# Fitting an antibody to a strand-rich site on rat CD45

How does an antibody hold on to a surface where greasy and polar side chains lie side by side? Covering a valine or tyrosine frees ordered water, but covering a serine or glutamate costs hydrogen bonds that need replacing. That is the problem posed by this site, made mostly of β-strands, on a fibronectin type-III domain of rat receptor-type tyrosine-protein phosphatase C (CD45).

Target sequence: RPGKVNGMKTSRASDNSINVTCNSPYEINGPEARYILEVKSGGSLVKTFNQSTCKFVVDNLYYSTDYEFLVYFYNGEYLGDPEIKPQSTSYNS

Starting antibody Fv: VH: QVKLVESGGGVVQPGRSLRLSCEASGFTLSSYDMHWVRQAPGKGLEWVAVILSKNNEKYYADSVKGRFTISRDNSKNTVFMQMDSLRAEDTAVYYCHRDSGKKDRYFDYWGQGTLVTVSS VL: DIQMTQSPSTLSASVGDRVTITCRASQFLVFKVAWYQQKPGKAPKLLIYKARKLQSGVPSRFSGSGSETHFTLTISSLQPDDVATYYCQEDTDLPRTFGQGTKVEIK

Modelled complex:
């Protein structure tokens, strides 16, 4: 199984969009490298992304809302445990 | 025992409105995301809308955005869908269903459905 | 939006046959597929979730496979009770997308 991603960061890109970045895990243990981002609101999954690079722009979010961002590494055979970061959107200005 | 009962379907003319209800029993409605899925006669399944347990966040399929409104009344353990500006393509059996819970997003409990027919 | 393409549209087999239904996703899903069974006049019933996990109360003759874009539902020994339409469904984003369905009949 692959390890958790490293150096995960979240930041606001705008009032209703959030950037998520990370680095590969130390242990990949498989033939592929894909990053899976899940976006949750109150524990409910609202968006999912699948990219070859760990650089996500999550737009069209609700304003003034708390989200959780979960990044998994998929190595072509197994999905690793996620790193989890909270991030809120701001007011609609 | 988990049970979902839809009601409010019927025959209406295009441009008119209907309100669907989904009464839940055997679980606390406010703890779960609740969905509407529809099936046109002889066709496959189409997801329509969801209302999340937290903050009344709502998401809609593009085909119904701006015309349908999902809501709920936790005191009555009931989910509603207000359907305005109905079109012939909205003709379908409408199912409400409970999301399996916050761990996994799959449709584990479904009601029996209520038929909406939009015809002139 | 993700497209889910099922094949075949209709499948006719004998009792006891091994039956395979295929679902292809337009994007990599990483195990986020569910399979449903629907009998005429009834609501759909969940069979398989996370591509390969059997829902409680579902007979063990049902199994799922796949992890990326190619997913299958297998009935190891078709029974009369398995006559139904089967749908795959992606569980990665909103809107949730279903395949168009596969009708399974007995010869």
């Amino acid at each position: 199984r692959p390890g958790k991603v490293n150096g995960m960061k979240t930041s606001r890109a705008s009032d209703n969009s959030i950037n998520v970045t990370c680095n590969s895990p130390y242990e990949i243990n498989g033939p592929e490298a894909r990053y899976i981002l899940e976006v949750k609101s109150g524990g409910s999954l609202v968006k999912t992304f699948n990219q070859s690079t760990c650089k996500f722009v999550v737009d069209n979010l609700y304003y003034s809302t708390d989200y959780e961002f979960l990044v998994y590494f998929y190595n072509g055979e197994y999905l690793g445990d996620p790193e989890i970061k909270p991030q809120s959107t701001s007011y609609n200005s | 025992q988990v049970k979902l009962v839809e009601s409010g379907g019927g025959v209406v003319q295009p441009g008119r409105s209907l309100r669907l209800s989904c009464e839940a029993s055997g679980f606390t409605l406010s703890s779960y995301d609740m969905h509407w899925v529809r099936q046109a006669p002889g066709k496959g399944l189409e997801w329509v809308a969801v209302i999340l347990s937290k903050n009344n966040e709502k998401y809609y399929a593009d085909s119904v955005k701006g015309r349908f409104t999902i809501s709920r009344d936790n005191s009555k353990n009931t989910v509603f869908m207000q359907m305005d500006s109905l079109r012939a393509e909205d003709t379908a059996v409408y199912y409400c269903h409970r999301d399996s819970g916050k761990k996994d997003r799959y449709f584990d409990y479904w009601g029996q459905g209520t038929l909406v027919t939009v015809s002139s | 939006d993700i497209q889910m393409t099922q094949s075949p549209s209709t499948l006719s087999a004998s009792v006891g046959d091994r039956v395979t239904i295929t679902c292809r996703a337009s994007q990599f899903l990483v195990f986020k597929v569910a399979w449903y069974q629907q009998k005429p006049g009834k609501a759909p019933k969940l069979l398989i979730y996370k591509a390969r996990k059997l829902q409680s109360g579902v007979p063990s003759r049902f199994s799922g496979s796949g992890s990326e874009t190619h997913f299958t539902l297998t009935i190891s020994s078709l029974q009369p009770d398995d006559v139904a339409t089967y749908y795959c469904q992606e569980d990665t984003d909103l809107p949730r997308t279903f395949g168009q369905g596969t009708k399974v009949e007995i010869k």

Nothing here is measured in a lab: every structure and outcome is a computed prediction. Binder residues are labelled VH or VL, and numbering runs sequentially along each chain. In each round, a script edits the best design so far.

## Round 1: VH Y59→L + VL D91→G + VL T92→I

VH Y59, in CDR-H2, rests against target V46 and Y62. In CDR-L3, VL D91 grazes target L45, while VL T92 lies against target T48 and hydrogen-bonds to it through the backbone.

Versus the starting design, this variant is predicted to bind worse, and it is dropped. It has no reliable placement on the target, so there are no new contacts to read and no single edit can be blamed.

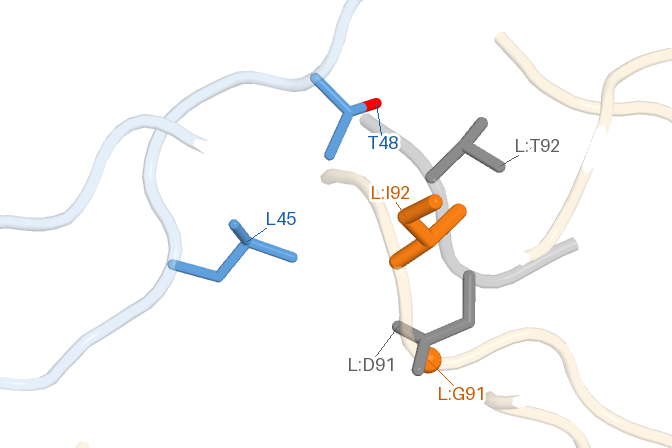
VL T92→I and VL D91→G near target L45 and T48, with old side chains gray, new ones orange and target residues blue. Here and below, any dashes link polar atoms that lie close in one sampled model; only those that persist from model to model count as bonds in the text.

## Round 2: VH S53→L + VH R105→L + VL K32→L

Neither VH S53 in CDR-H2 nor VH R105 in CDR-H3 touches the target consistently. VL K32, in CDR-L1, forms a salt bridge with target E38.

If these leucines are introduced, binding is expected to weaken, so the starting design stays. The modelled complex is uncertain. Leucine cannot give target E38 a polar partner, a plausible cost, but the other edits could also disturb their loops.

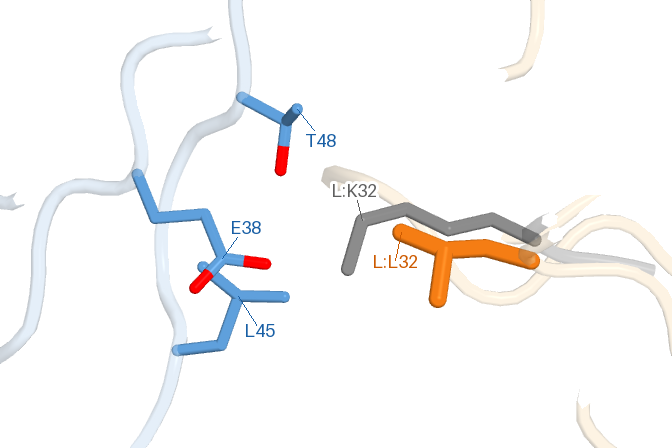
VL K32→L, overlaid on the earlier design's pose, with target E38, L45 and T48.

## Round 3: VH Y59→V

This edit changes only the CDR-H2 tyrosine that contacts target V46 and Y62.

Predicted binding goes down, and the tyrosine is kept. No dependable arrangement emerges, but the loss now belongs to one position. Valine is hydrophobic yet short, and probably cannot span the surface that the ring covers.

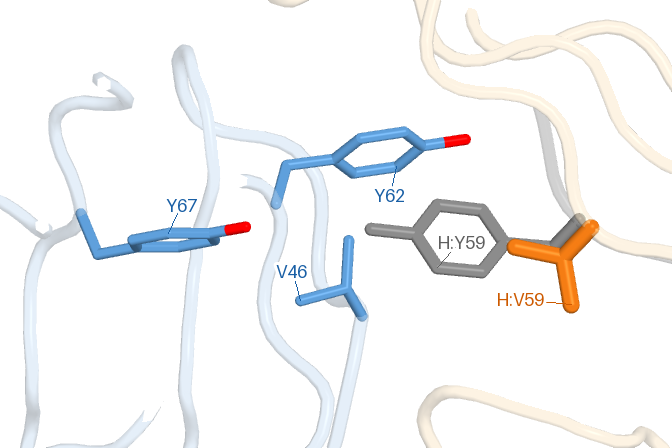
VH Y59→V, overlaid on the earlier design's pose, with target V46, Y62 and Y67.

## Round 4: VH K102→R + VL T92→Q

VH K102, in CDR-H3, hydrogen-bonds to the backbone of target G42. VL T92 sits against target T48.

Compared with the best design so far, the pair is predicted to bind about equally well and is not adopted. VH R102 only brushes target G42 and G43, while VL Q92 preserves both the packing and the backbone hydrogen bond to target T48. A main-chain bond can survive a side-chain swap, which may explain the tolerance there.

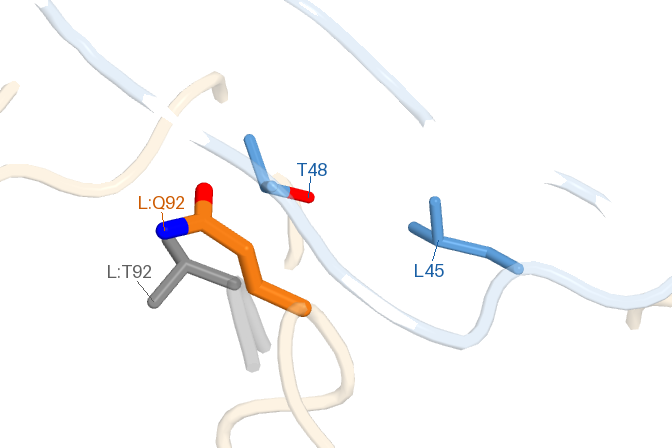
VL T92→Q beside target L45 and T48.

## Round 5: VH N55→Y

VH N55 lies in CDR-H2 and makes no lasting contact with the target.

With tyrosine introduced, binding is predicted to improve, and the edit is carried forward. VH Y55 lies against target T65 and D66 and hydrogen-bonds to the latter's side chain and backbone. VH E57 also gains a hydrogen bond to target Y67, although VH Y59 leaves target V46. The likely benefit is reach: a larger side chain brings an idle position into the interface.

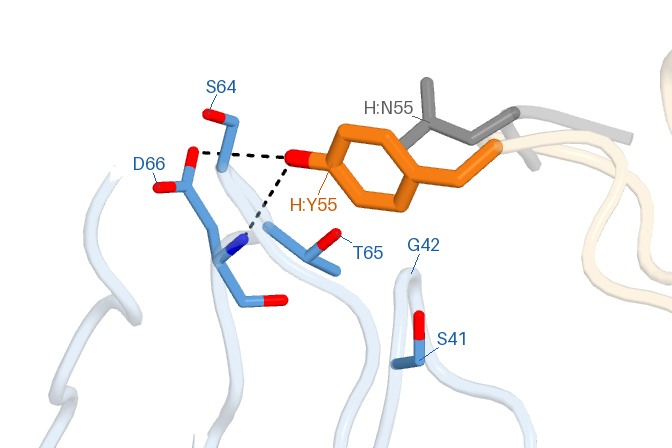
VH N55→Y with target S41, G42, S64, T65 and D66.

## Round 6: VH E57→L

VH E57, also in CDR-H2, hydrogen-bonds to target S41 and Y67 and leans on target Y62.

Modelled binding goes up, making this the best design so far. VH L57 gives up the hydrogen bonds but keeps target Y62, and VH Y59 regains target V46. VH Y55 loses target T65 and its bond to the target D66 backbone, and VL F28 leaves target Y74. Glutamate's hydrogen bonds may not have repaid the cost of stripping water from its charge, a cost leucine avoids.

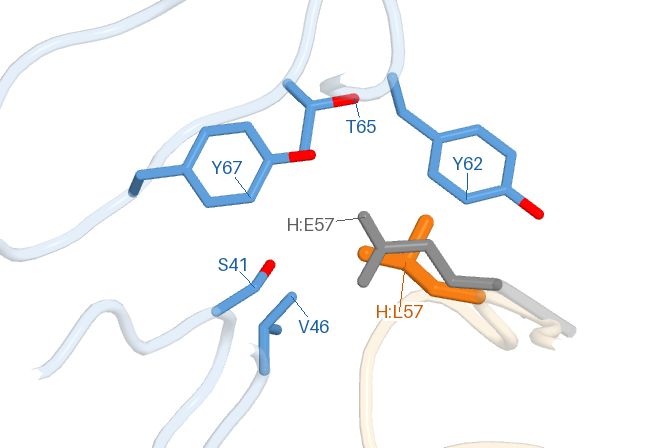
VH E57→L among target S41, V46, Y62, T65 and Y67.

## Round 7: VH D33→W

VH D33, in CDR-H1, makes a hydrogen bond to target S44.

Against the best design so far, the tryptophan variant is predicted to bind far worse and is discarded. Its position on the target is unresolved. A bulky indole probably crowds a spot suited to a small hydrogen-bond acceptor, though crowding cannot be separated from loss of the bond.

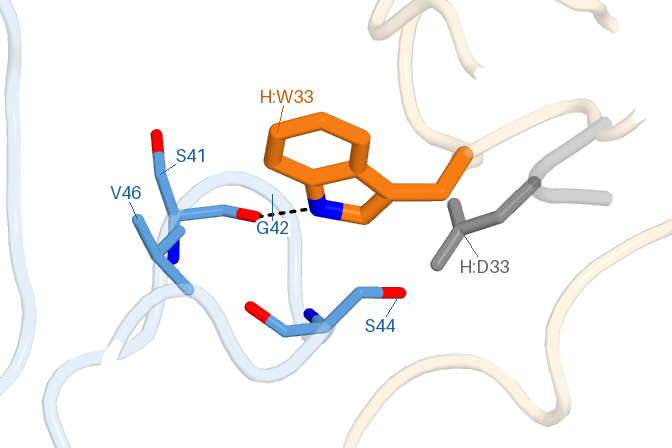
VH D33→W near target S41, G42, S44 and V46.

## Round 8: VH L52→S

VH L52, in CDR-H2, presses against that same target S44.

If serine takes its place, binding is expected to weaken, so leucine stays. VH S52 hardly reaches target S44, although VL F28 recovers target Y74. Pairing serine with serine may look attractive, but leucine's bulk seems to matter more here than a potential hydrogen bond.

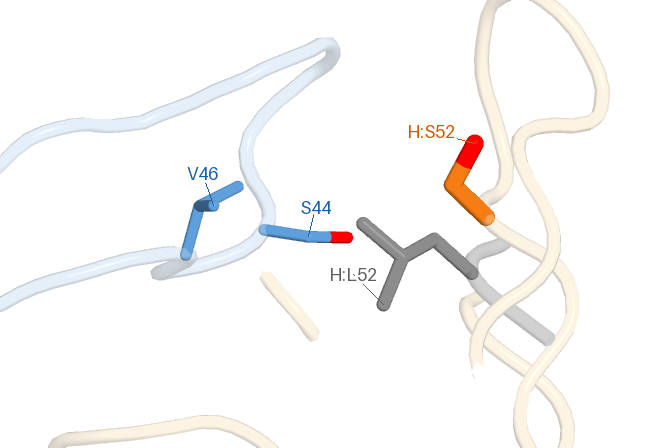
VH L52→S beside target S44 and V46.

## Round 9: VL K32→N

VL K32 forms its salt bridge with target E38 and also touches target T48.

Predicted binding stays about level, and lysine is retained. VL N32 hydrogen-bonds to target E38, VL D93 gains a bond to the target T48 backbone, and VL F28 meets target Y74. A neutral polar partner for the glutamate appears sufficient, perhaps helped by those other gains.

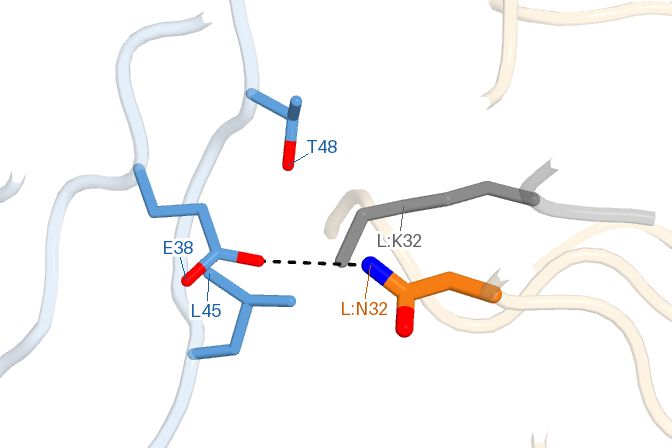
VL K32→N with target E38, L45 and T48.

## Round 10: VH L52→K + VH Y59→F + VL V30→F

VH L52 contacts target S44, and VH Y59 covers target V46 and Y62. VL V30, in CDR-L1, sits against target I36 and Y74.

Relative to the best design so far, this set is predicted to bind far worse and is dropped. No trustworthy complex is available to explain why. A buried lysine charge, a missing tyrosine hydroxyl or an oversized ring in CDR-L1 could each contribute.

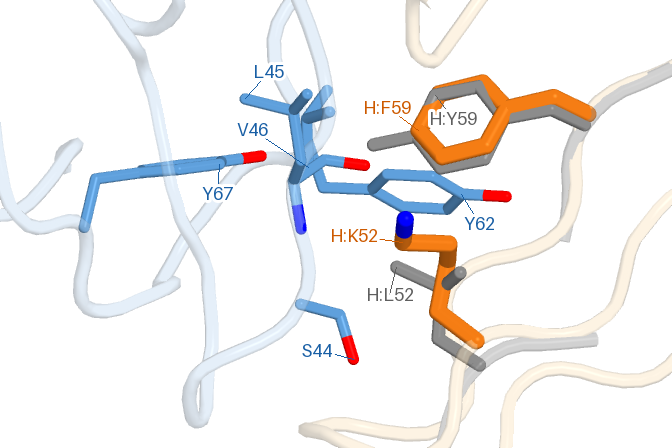
VH Y59→F and VH L52→K, overlaid on the earlier design's pose, with target S44, L45, V46, Y62 and Y67.

## Round 11: VH L57→T + VL D93→F

VH L57 rests on target Y62. VL D93, in CDR-L3, only skims target V46, K47 and T48.

If both edits are made, predicted binding weakens sharply, and neither is kept. The variant cannot be placed with confidence. Threonine offers less nonpolar surface than leucine, and phenylalanine may not fit beside the target strand, but either explanation is conjecture.

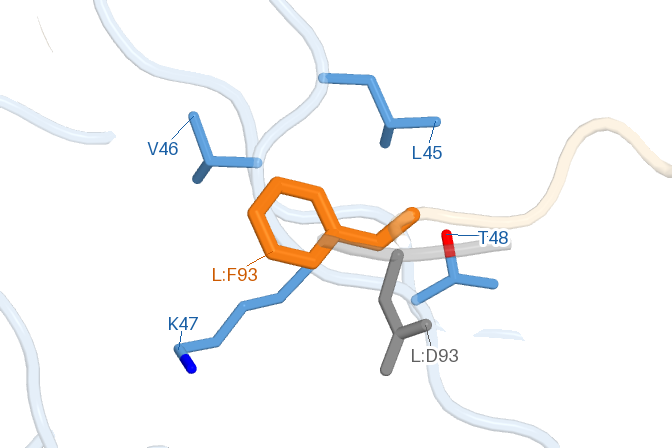
VL D93→F alongside target L45, V46, K47 and T48.

## Round 12: VH Y55→H + VH Y59→R + VL T92→I

VH Y55 now lies against target S41, and VH Y59 against target V46 and Y62. VL T92 contacts target T48, with hydrogen bonding that includes a link between their backbones.

Computed binding falls a long way, and the set is discarded. Its contacts are too uncertain to interpret. Given round 3, losing VH Y59 is a reasonable suspect. VL T92→I has appeared only alongside that loss, so its own effect is unknown.

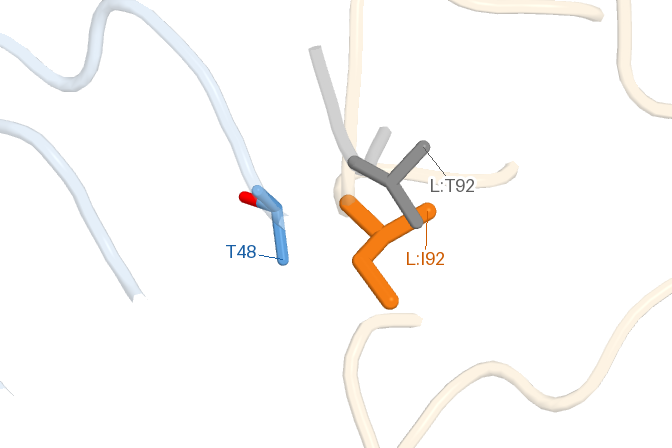
VL T92→I next to target T48.

## Round 13: VH K54→R + VH K58→G

In CDR-H2, VH K54 lies against target G42, and the backbone of VH K58 hydrogen-bonds to target Y62.

Versus the best design so far, the pair is predicted to bind worse, so both lysines stay. Both contacts survive, while target Y74 trades VL V30 for VL F28. These contacts do not explain the decline, though glycine might loosen the loop.

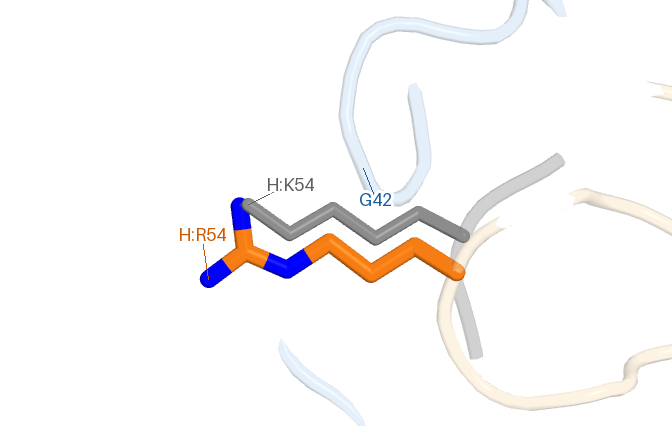
VH K54→R next to target G42.

## Round 14: VL T92→F + VL L94→F

VL T92 holds target T48 through packing and backbone bonds. VL L94, further along CDR-L3, makes only glancing contact with target L45 and V46.

If both rings are introduced, binding is predicted to improve, and both are carried forward. VL F92 covers target T48 and F49, keeping a backbone hydrogen bond to the threonine but losing the backbone-to-backbone link. VL F94 settles on target V46, which VH Y59 releases. Broader nonpolar coverage of the strand probably helps, though the credit cannot be divided.

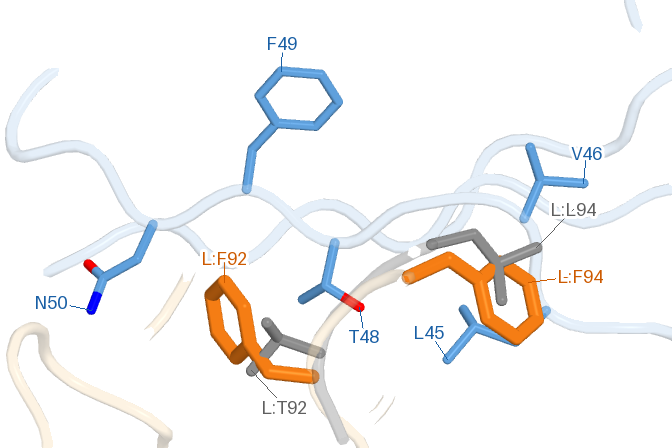
VL T92→F and VL L94→F with target L45, V46, T48, F49 and N50.

## Round 15: VL F94→A

This edit trims the ring that sits on target V46 to a methyl group.

Predicted binding goes down, so phenylalanine remains. VL A94 makes no persistent target contact. VH Y59 returns to target V46 and the VL F28 backbone bonds to target N50, apparently without making up the loss. This suggests that bulk at VL 94 matters, although it does not compare phenylalanine with the original leucine.

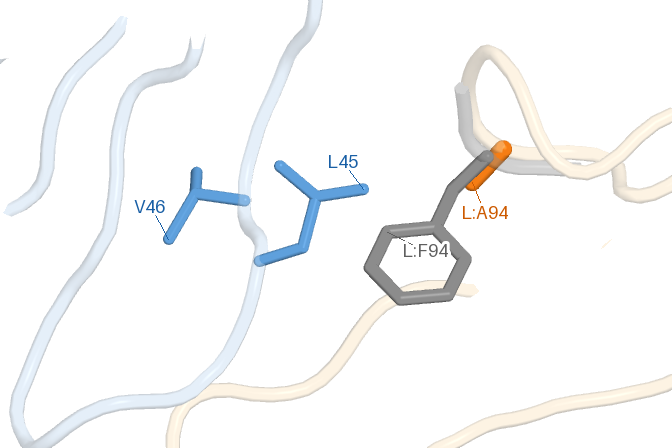
VL F94→A beside target L45 and V46.

## Round 16: VH S53→G + VH N56→G + VL V30→L

In CDR-H2, VH S53 now hydrogen-bonds to target S44, while VH N56 has no regular target partner. VL V30 touches target I36, Y74 and L79.

Compared with the best design so far, this variant is predicted to bind better and is adopted. VH G53 only grazes target S44, VH G56 remains unengaged, and VL L30 contacts target Y74 and L79. Elsewhere, VH L57 gains target Y67, VH Y59 regains target V46, and VL F92 restores the backbone-to-backbone bond with target T48. VH K102 loses its contacts with target G42 and G43, and framework VL E68 loses its hydrogen bond to target Y74. The glycines may let CDR-H2 settle differently, or leucine may fit its patch better, but no edit is isolated.

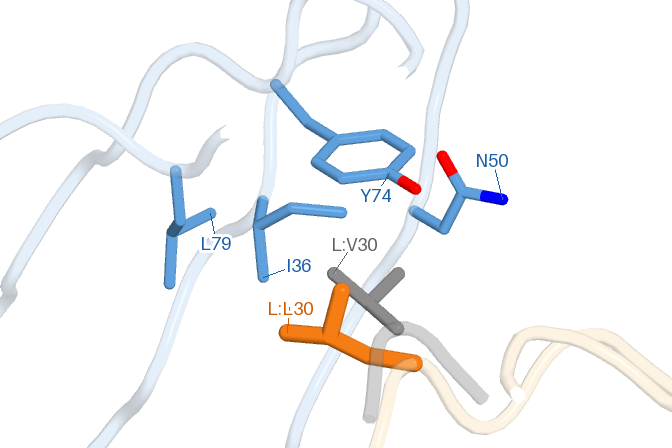
VL V30→L among target I36, N50, Y74 and L79.

## The resulting design

The round 16 design is the overall best. It is predicted to bind far better than the start, with a confidently modelled interface, and carries VH S53→G + VH N55→Y + VH N56→G + VH E57→L + VL V30→L + VL T92→F + VL L94→F.

Final sequence: VH: QVKLVESGGGVVQPGRSLRLSCEASGFTLSSYDMHWVRQAPGKGLEWVAVILGKYGLKYYADSVKGRFTISRDNSKNTVFMQMDSLRAEDTAVYYCHRDSGKKDRYFDYWGQGTLVTVSS VL: DIQMTQSPSTLSASVGDRVTITCRASQFLLFKVAWYQQKPGKAPKLLIYKARKLQSGVPSRFSGSGSETHFTLTISSLQPDDVATYYCQEDFDFPRTFGQGTKVEIK

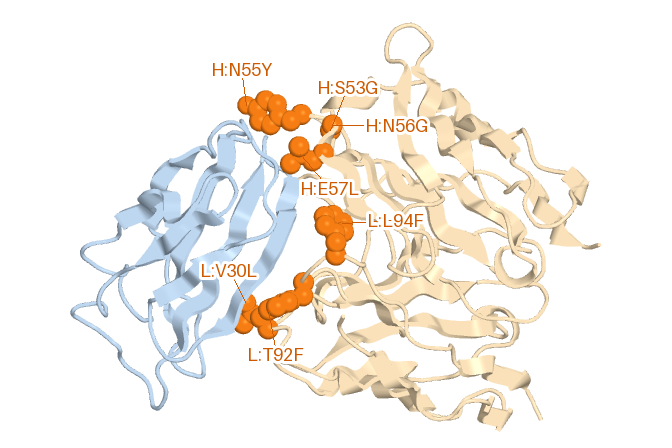
The whole final complex, with the target pale blue, the binder pale orange and side chains that differ from the start as orange spheres.

## What this target wants from a binder

In CDR-H2, the predictions favor substantial, uncharged side chains at three positions: tyrosine at VH 59 over target V46 and Y62, leucine at VH 57 against target Y62, T65 and Y67, and tyrosine at VH 55, which ends up beside target S41 and G42. Around target S44, they favor a small hydrogen-bonding aspartate at VH 33 and leucine's bulk at VH 52.

In CDR-L3, they favor phenylalanines at VL 92 and VL 94, covering target V46, T48 and F49 while the backbone bonds to target T48. At VL 32, either lysine or asparagine suits target E38. Leucine at VL 30 and glycines at VH 53 and VH 56 are supported only as a group.

The predictions argue against tryptophan at VH 33 and against small replacements at VH 52, VH 59 or VL 94. The other unfavorable edits come only in combinations, so they call for caution without being individually ruled out.